Mutations in a minibinder against a Bacillaceae HAD family hydrolase

Target, a HAD family hydrolase or one domain of it: MRLKTILFDFDGTIADTLPASFAAFKYVFKKYDDKEMSDEEIVRLFGPIEDELLRKHLKNKNKLEQAIEDYYDHYEKGHDGEFEGLENIQQMLDQFKEMDLNLGIVTGKSRRALTFSLEALGIYDYFDVTIAGDDVKNPKPDKEGVEKCMKLLQNKASEVLFVGDSESDMAAGASAGVPIVAAQWFSTVQTSDFKTMPDFLFTSIPEFCQFVEENRMTKREKKVL

Starting binder, 63 residues: MSFEEAFGQFLIKAGKKYPPKELKKKLNEMADRFDGITDEQRERLFEALVKGKSLEEIAEILK

Predicted structure:
Amino acid sequence: MRLKTILFDFDGTIADTLPASFAAFKYVFKKYDDKEMSDEEIVRLFGPIEDELLRKHLKNKNKLEQAIEDYYDHYEKGHDGEFEGLENIQQMLDQFKEMDLNLGIVTGKSRRALTFSLEALGIYDYFDVTIAGDDVKNPKPDKEGVEKCMKLLQNKASEVLFVGDSESDMAAGASAGVPIVAAQWFSTVQTSDFKTMPDFLFTSIPEFCQFVEENRMTKREKKVL
Amino acid sequence: MSFEEAFGQFLIKAGKKYPPKELKKKLNEMADRFDGITDEQRERLFEALVKGKSLEEIAEILK
Repeated sequence: MRLKTILFDFDGTIADTLPASFAAFKYVFKKYDDKEMSDEEIVRLFGPIEDELLRKHLKNKNKLEQAIEDYYDHYEKGHDGEFEGLENIQQMLDQFKEMDLNLGIVTGKSRRALTFSLEALGIYDYFDVTIAGDDVKNPKPDKEGVEKCMKLLQNKASEVLFVGDSESDMAAGASAGVPIVAAQWFSTVQTSDFKTMPDFLFTSIPEFCQFVEENRMTKREKKVL
Repeated sequence: MSFEEAFGQFLIKAGKKYPPKELKKKLNEMADRFDGITDEQRERLFEALVKGKSLEEIAEILK
């Protein structure tokens, strides 16, 4: 491969932040609608950013703006603990920057939540481009976010890996014509059977790093070194 | 793990999942995401996948 850029989903790929999102949604639906939401019920509402999800589905319209602020407050408090694999993620990002790779994020998460999480985890400065849910008209599984990154970084599709943990990631990358990596390296992984066939799958961050190091250059490029 | 071994695993999964008519389309879609997979390699891959060839044999075609 002639790899120049790696794009990542955020939740379940760069950070194990789905539990923080679930906890925040559960709190808000219980507090404002007196409804006990399951993780499965929340996932069925996914697509829009967190603000729009609440605007659409919270019954208590009179308290909507307060509920949105409570969501983000709880989401932010969900960062007070340790994150599974954060050291391995930081080492991966360090190694990819040492390889002169561009790094990007394509997420359905709001810009507000993404910015907070990147800063809280100390990984904000690694990313050359970030596309949040608010930055697109058509969220994943649509290709728009992936294509925006490629245009901003001036990459052709074969120079990019898109790394995600969900079917919507596989579909977005496939639709953009980009090589797709299924990342299954957190214990909270949601799926192992994809409708859209990935090109690669890794259960270990170090194994993915080694794969990138060994395969990012063509045989011709390696001979010049 | 080499590119050929890593990609070959998913080509084999596709060969098991799709009947030959659909497999040729899926193989081309997957191969189109990479530079340098030739039409000759794609035809050899299709034949090898239909015959149920090993990962080692699939990876050799990709080299």

The site centred on the target's M197, P198, D199, F200 and L201, where a loop ran into a strand. Helix 1 of the binder lay along this stretch and reached the target helix bearing F211, E214 and N215. Binder helix 2 and the loop after it extended toward the target's P179 and S158.

All structures and effects here came from computation, and none was confirmed by experiment. Each round mutated the best design so far, the incumbent, and was judged against it.

Round 1 made R33N. In binder helix 2, R33 had lain against the target's G177, V178 and P179 and formed a salt bridge with D199. The variant scored as strongly detrimental to predicted binding, and no reliable complex emerged. Asparagine is short and neutral, so it probably supplied neither the packing nor the charge pairing.

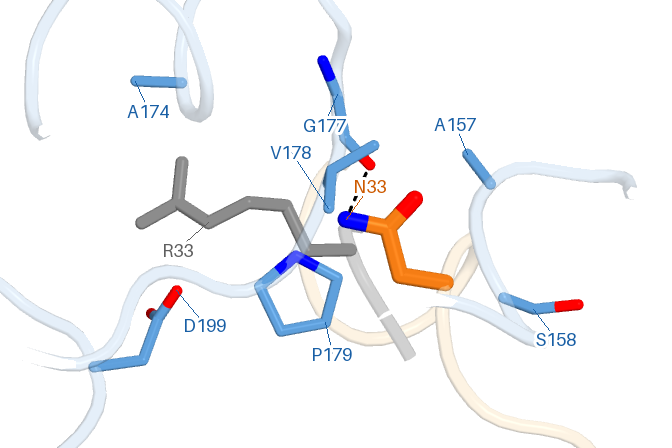
R33N near the target's G177, V178, P179 and D199, with the old side chain gray, the new one orange and target residues blue. Each close-up shows one of several predicted models, with close polar atoms joined by dashes; the text follows the consensus of the predictions, so the two can differ.

Round 2 tried R33W, replacing the same arginine between the target's P179 loop and D199. Upon this mutation, the complex was predicted to form far less readily. Its geometry was uncertain, but bulk alone apparently could not replace a flexible chain with a positive tip.

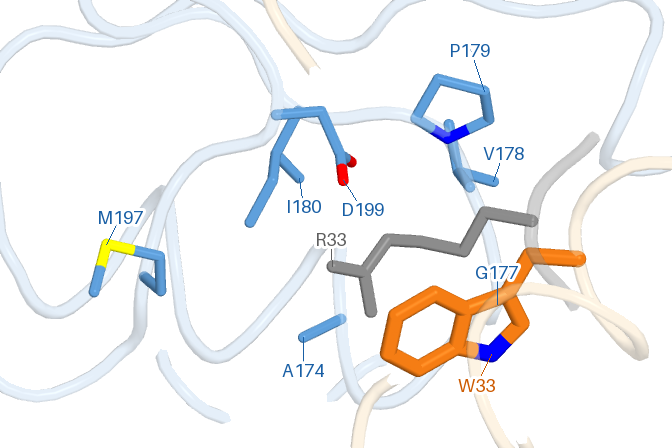
R33W laid onto the incumbent's pose, near the target's V178, P179 and D199.

Round 3 made F3Q in helix 1. F3 had packed against the target's M1 and F200, with a backbone hydrogen bond to N215. Edited this way, the binder was expected to bind much more weakly and could not be placed with confidence. A polar amide likely suited those hydrophobic neighbours poorly.

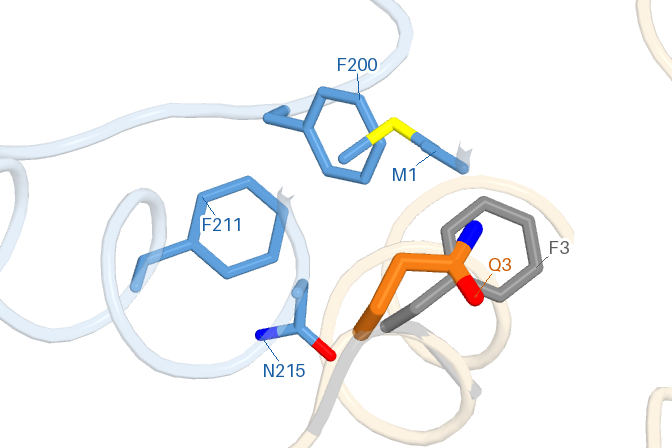
F3Q laid onto the incumbent's pose, among the target's M1, F200, F211 and N215.

Round 4 combined F7L+D35N. F7 had rested on the target's D199, while D35, in the loop after helix 2, had a salt bridge with the target's K156 and a hydrogen bond to S158. The computed verdict was heavily detrimental, with no dependable pose. The lost ring, the lost charge or both could have been responsible.

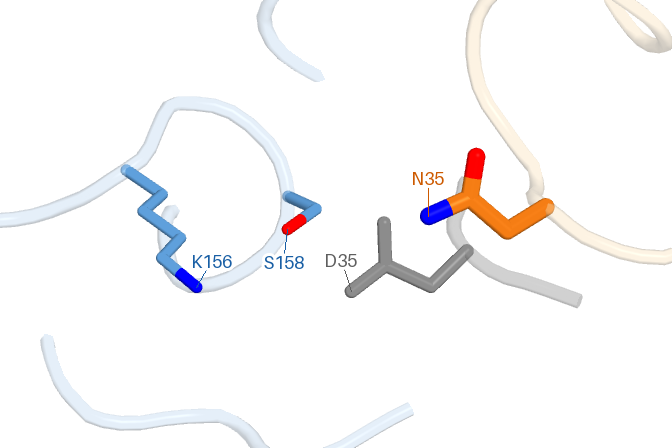
D35N beside the target's K156 and S158.

Round 5 paired F3M+A14G. F3 had sat against the target's M1 and F200, and A14, further along helix 1, had only grazed M197. With both mutations, the modelled complex formed far less readily and had no clear arrangement. Methionine lacks a flat aromatic face and glycine tends to loosen helices, but their effects could not be separated.

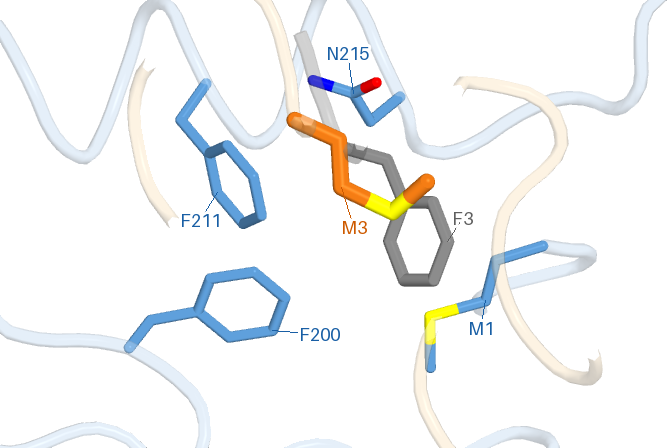
F3M among the target's M1, F200, F211 and N215.

Round 6 made D35G, at the aspartate that had engaged the target's K156 and S158. The binder was predicted to bind much less strongly, and its position was unresolved. Glycine removed the carboxylate and probably made the loop more mobile, either of which could have weakened this edge of the interface.

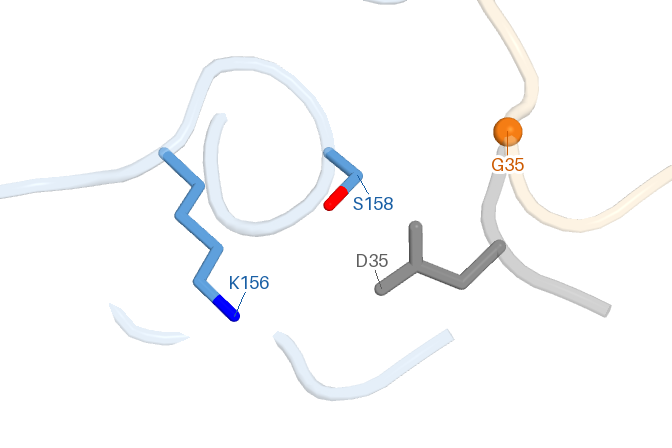
D35G beside the target's K156 and S158.

Round 7 tested F10L+A14P. In the middle of helix 1, F10 had covered the target from M197 through L201, while A14 had skimmed M197. The pair scored as severely detrimental in the prediction and gave no trustworthy complex. Proline disrupts helical hydrogen bonding, which made it a suspect, though this round could not assign blame.

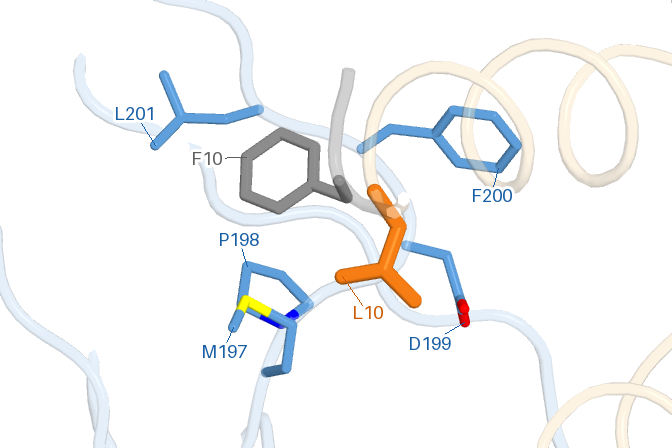
F10L laid onto the incumbent's pose, over the target's M197 through L201.

Round 8 made K17R in helix 1, where the lysine had only brushed the target's F194, K195 and M197. Upon this mutation, the complex was predicted to form more readily, and the variant became the incumbent. R17 made a salt bridge with the target's D193, hydrogen bonded to the backbone of F194 and K195, and packed against M197. The charge was unchanged, so the gain likely came from arginine's longer reach and its ability to donate hydrogen bonds in several directions.

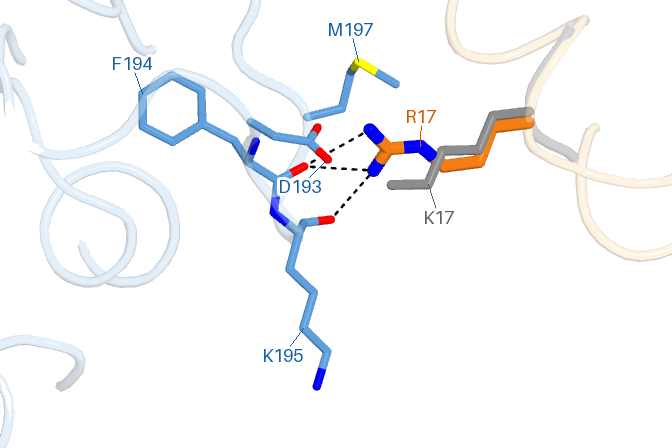
K17R with the target's D193, F194, K195 and M197.

Round 9 added A14L to the K17R design, at the alanine that had been in faint contact with the target's M197. So edited, the binder was expected to bind far more weakly. No convincing pose was found, and the contacts did not explain the loss. Crowding was possible, since the bulky F10 sat one helical turn away.

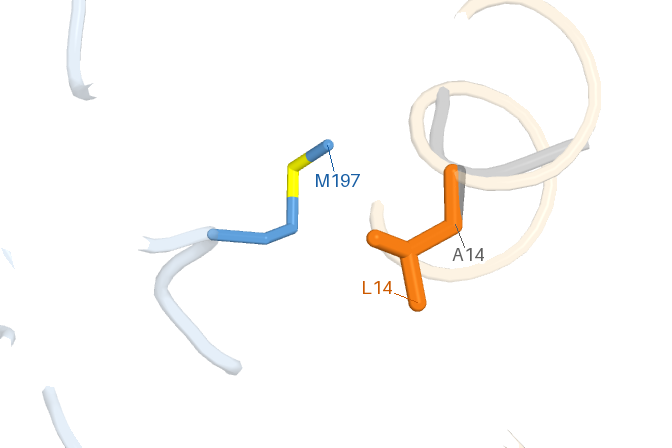
A14L laid onto the incumbent's pose, next to the target's M197.

Round 10 combined M1W+F3M. The binder's M1 had made a backbone hydrogen bond to the target's N215, and F3 had touched the target's M1, F200 and N215. The computed verdict was strongly detrimental, and the complex was poorly defined. F3M had now appeared in two losing pairs, but never alone, so the large tryptophan remained a possible cause.

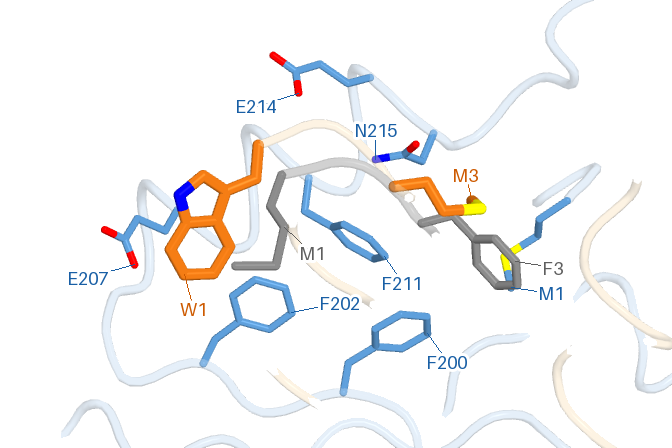
M1W+F3M near the target's M1, F200, F211, E214 and N215.

Round 11 made F10L alone, replacing the ring that had spanned the target's M197 through L201. The modelled complex then formed far more readily, and K17R+F10L became the incumbent. L10 kept to the target's P198, D199 and F200, and the binder's A14 now packed against M197. The smaller side chain may have let helix 1 settle closer. This also pointed to proline as the trouble in round 7, although that variant had lacked R17.

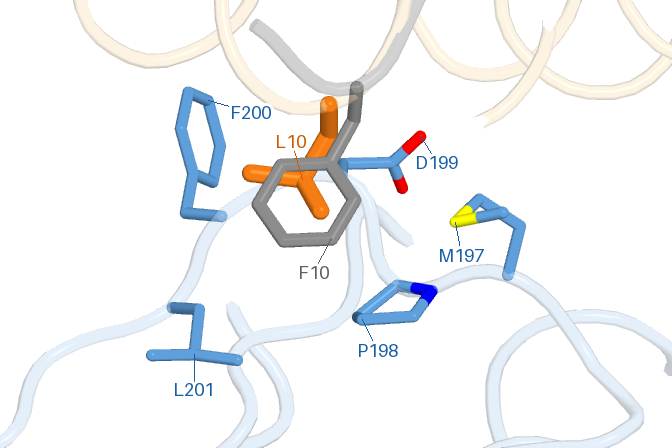
F10L over the target's M197, P198, D199, F200 and L201.

Round 12 paired A6T+R33S. In helix 1, A6 had nestled against the target's F200 and F211. R33 had run along A174 and G177 through I180, keeping its salt bridge with D199. The edited binder was predicted to bind much less strongly, with no credible placement. Losing arginine had been costly before, and a branched threonine might also have fitted badly between the rings.

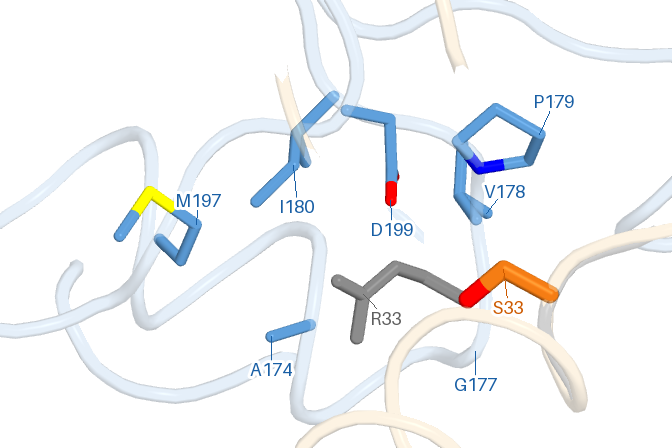
R33S laid onto the incumbent's pose, near the target's A174, P179, I180 and D199.

Round 13 tested L10I+R33E. L10 had lain on the target's P198, D199 and F200, and R33 had paired with D199. The variant scored as highly detrimental to predicted binding and yielded no settled pose. Glutamate would put a negative charge near the target's aspartate, a plausible cause that left isoleucine's own effect unknown.

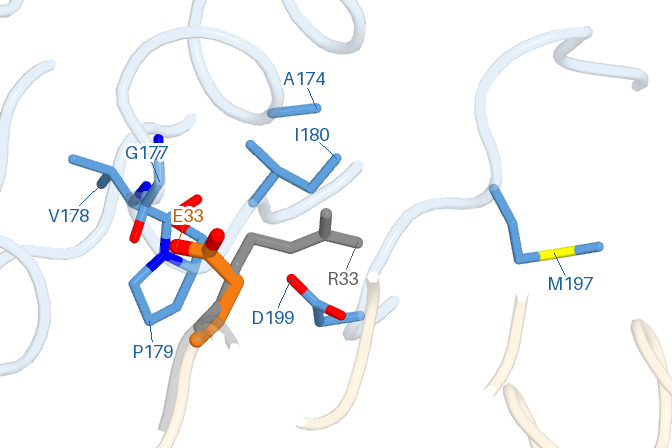
R33E laid onto the incumbent's pose, near the target's V178, P179 and D199.

Round 14 combined L10Q+A14L. L10 had contacted the target's P198, D199 and F200, and A14 had contacted M197. Upon these mutations, the complex was predicted to form more readily, and both joined K17R in the new incumbent. Q10 and L14 kept the same partners as their predecessors, while R17 picked up the hydrogen bond to the target's K195 backbone also seen in round 8. Neither mutation could be credited alone. Because A14L had done badly beside F10, the two positions seemed coupled, with slender glutamine perhaps leaving room for leucine.

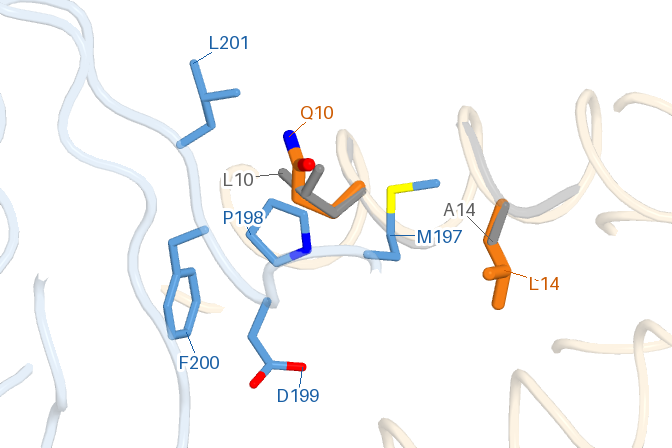
L10Q+A14L along the target's M197 through L201.

Round 15 made A6D, at the alanine tucked against the target's F200 and F211. With this edit, the binder was expected to bind far less strongly, and no reliable structure resulted. Burying a carboxylate against aromatic rings would strip away its water with little in return.

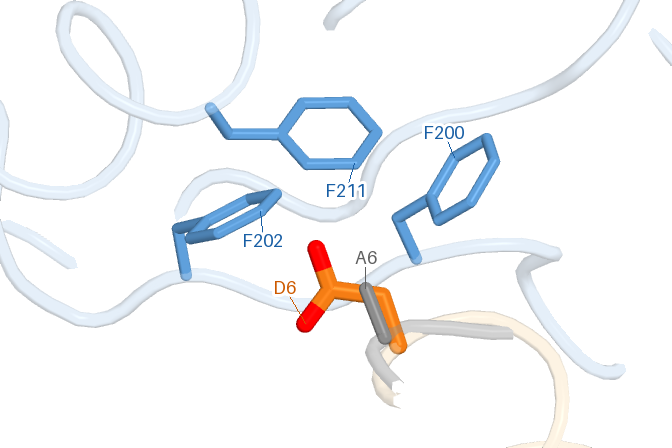
A6D laid onto the incumbent's pose, facing the target's F200, F202 and F211.

Round 16 made M1S. The backbone of the binder's M1 had hydrogen bonded to the target's E214 and N215. The computed verdict was strongly detrimental. The binder shifted, leaving S1 scarcely in touch with E214, and F3 lost its packing on the target's M1 and F200 and its bond to N215. New contacts, from Q10 to the target's L201 backbone and F202 and from L14 to D199, did not compensate. Methionine may have helped seat the N-terminus, though its backbone contacts did not explain why the side chain mattered.

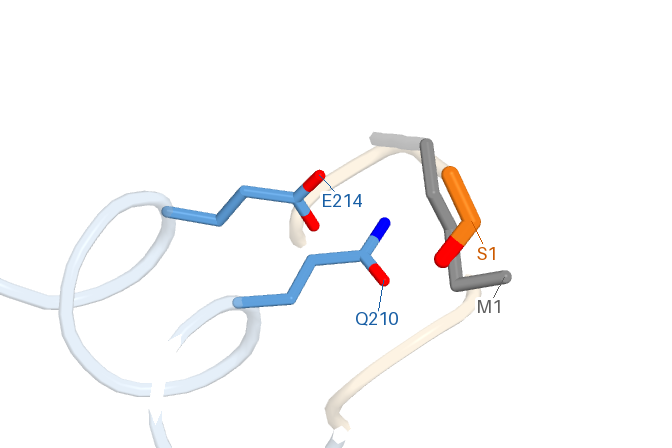
M1S near the target's Q210 and E214, with the old binder laid onto the new pose.

Round 17 tried A6S, again at the methyl group facing the target's F200 and F211. The modelled complex formed much less readily. S6 hydrogen bonded to the target's E214 and N215 in a shifted pose, where F7 met F211 and Q10 reached the L201 backbone and F202. Meanwhile the binder's M1 lost its bond to N215, and F3 left the target's M1 and F200. As with aspartate, a polar group seemed ill suited to the aromatic patch, and the new bonds came at the expense of the original fit.

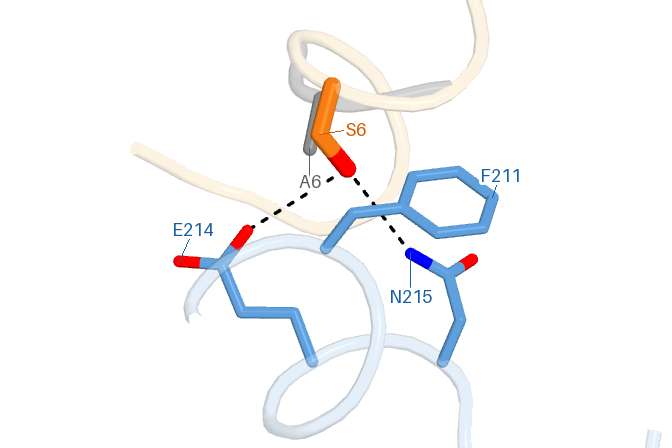
A6S near the target's F211, E214 and N215, with the old binder laid onto the new pose.

Round 18 paired Q10N+L14F. Q10 had packed along the target's P198, D199 and F200, and L14 against M197. Edited thus, the binder was predicted to bind far more weakly. N10 hydrogen bonded to the target's backbone at P198 and D199 and packed on D199 and F200. F14 spread over F194, M197, P198 and L201, and R33 gained I180. However, the binder's K13 lost M197, R17 lost its bond to K195, and F34 lost the target's M1. The larger ring or the shorter amide may have disturbed these neighbours.

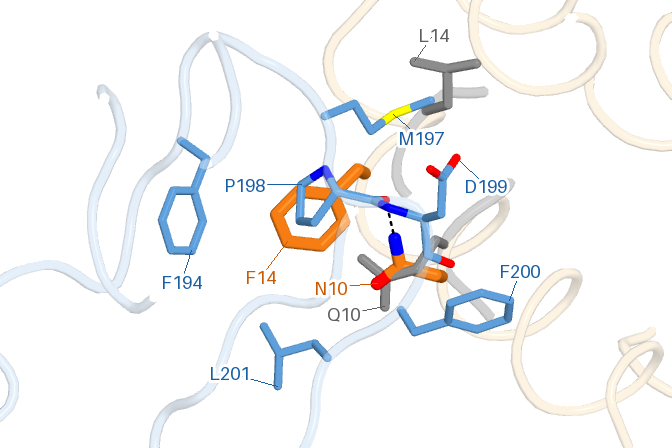
Q10N+L14F with the target's F194 and M197 through L201.

The best design overall was the round 14 incumbent, F10Q+A14L+K17R relative to the start. Its predicted binding was far better than the starting binder's, and its interface was modelled with confidence.

Final binder: MSFEEAFGQQLIKLGKRYPPKELKKKLNEMADRFDGITDEQRERLFEALVKGKSLEEIAEILK

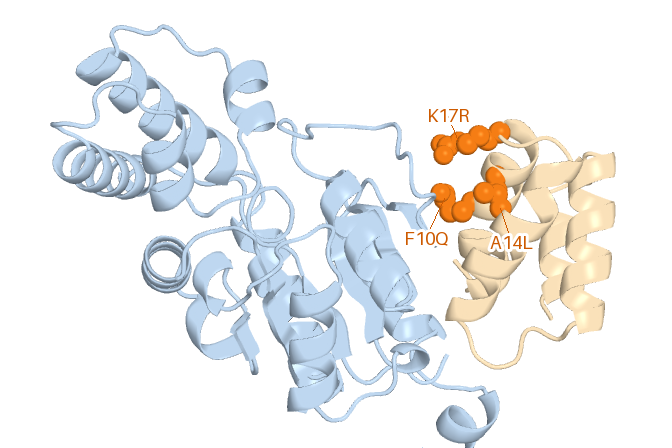
The whole final complex, with the target pale blue, the binder pale orange and side chains that differ from the start as orange spheres.

For this target, the predictions favored an arginine at each of two binder positions: R17 to reach the target's D193 and nearby backbone, and R33 to lie along the P179 loop and pair with D199. Near the target's F200 and F211, they favored an aromatic F3 and a small, nonpolar A6, with the binder's M1 retained beside them and D35 kept near the target's S158. Position 10 did better with something smaller than phenylalanine, either leucine or, alongside L14, glutamine. The binder's F7, K13, M30 and F34 completed the packing around the target's M197 through F200, but were never tested alone.

The predictions argued against polar side chains at binder positions 3 and 6, replacing R33, trimming M1 or D35, and putting leucine at 14 while F10 remained. Glycine, proline and phenylalanine at 14 appeared only in losing pairs, so the case against them was weaker. New hydrogen bonds were favored when the surrounding fit survived, and did not pay when established contacts were lost.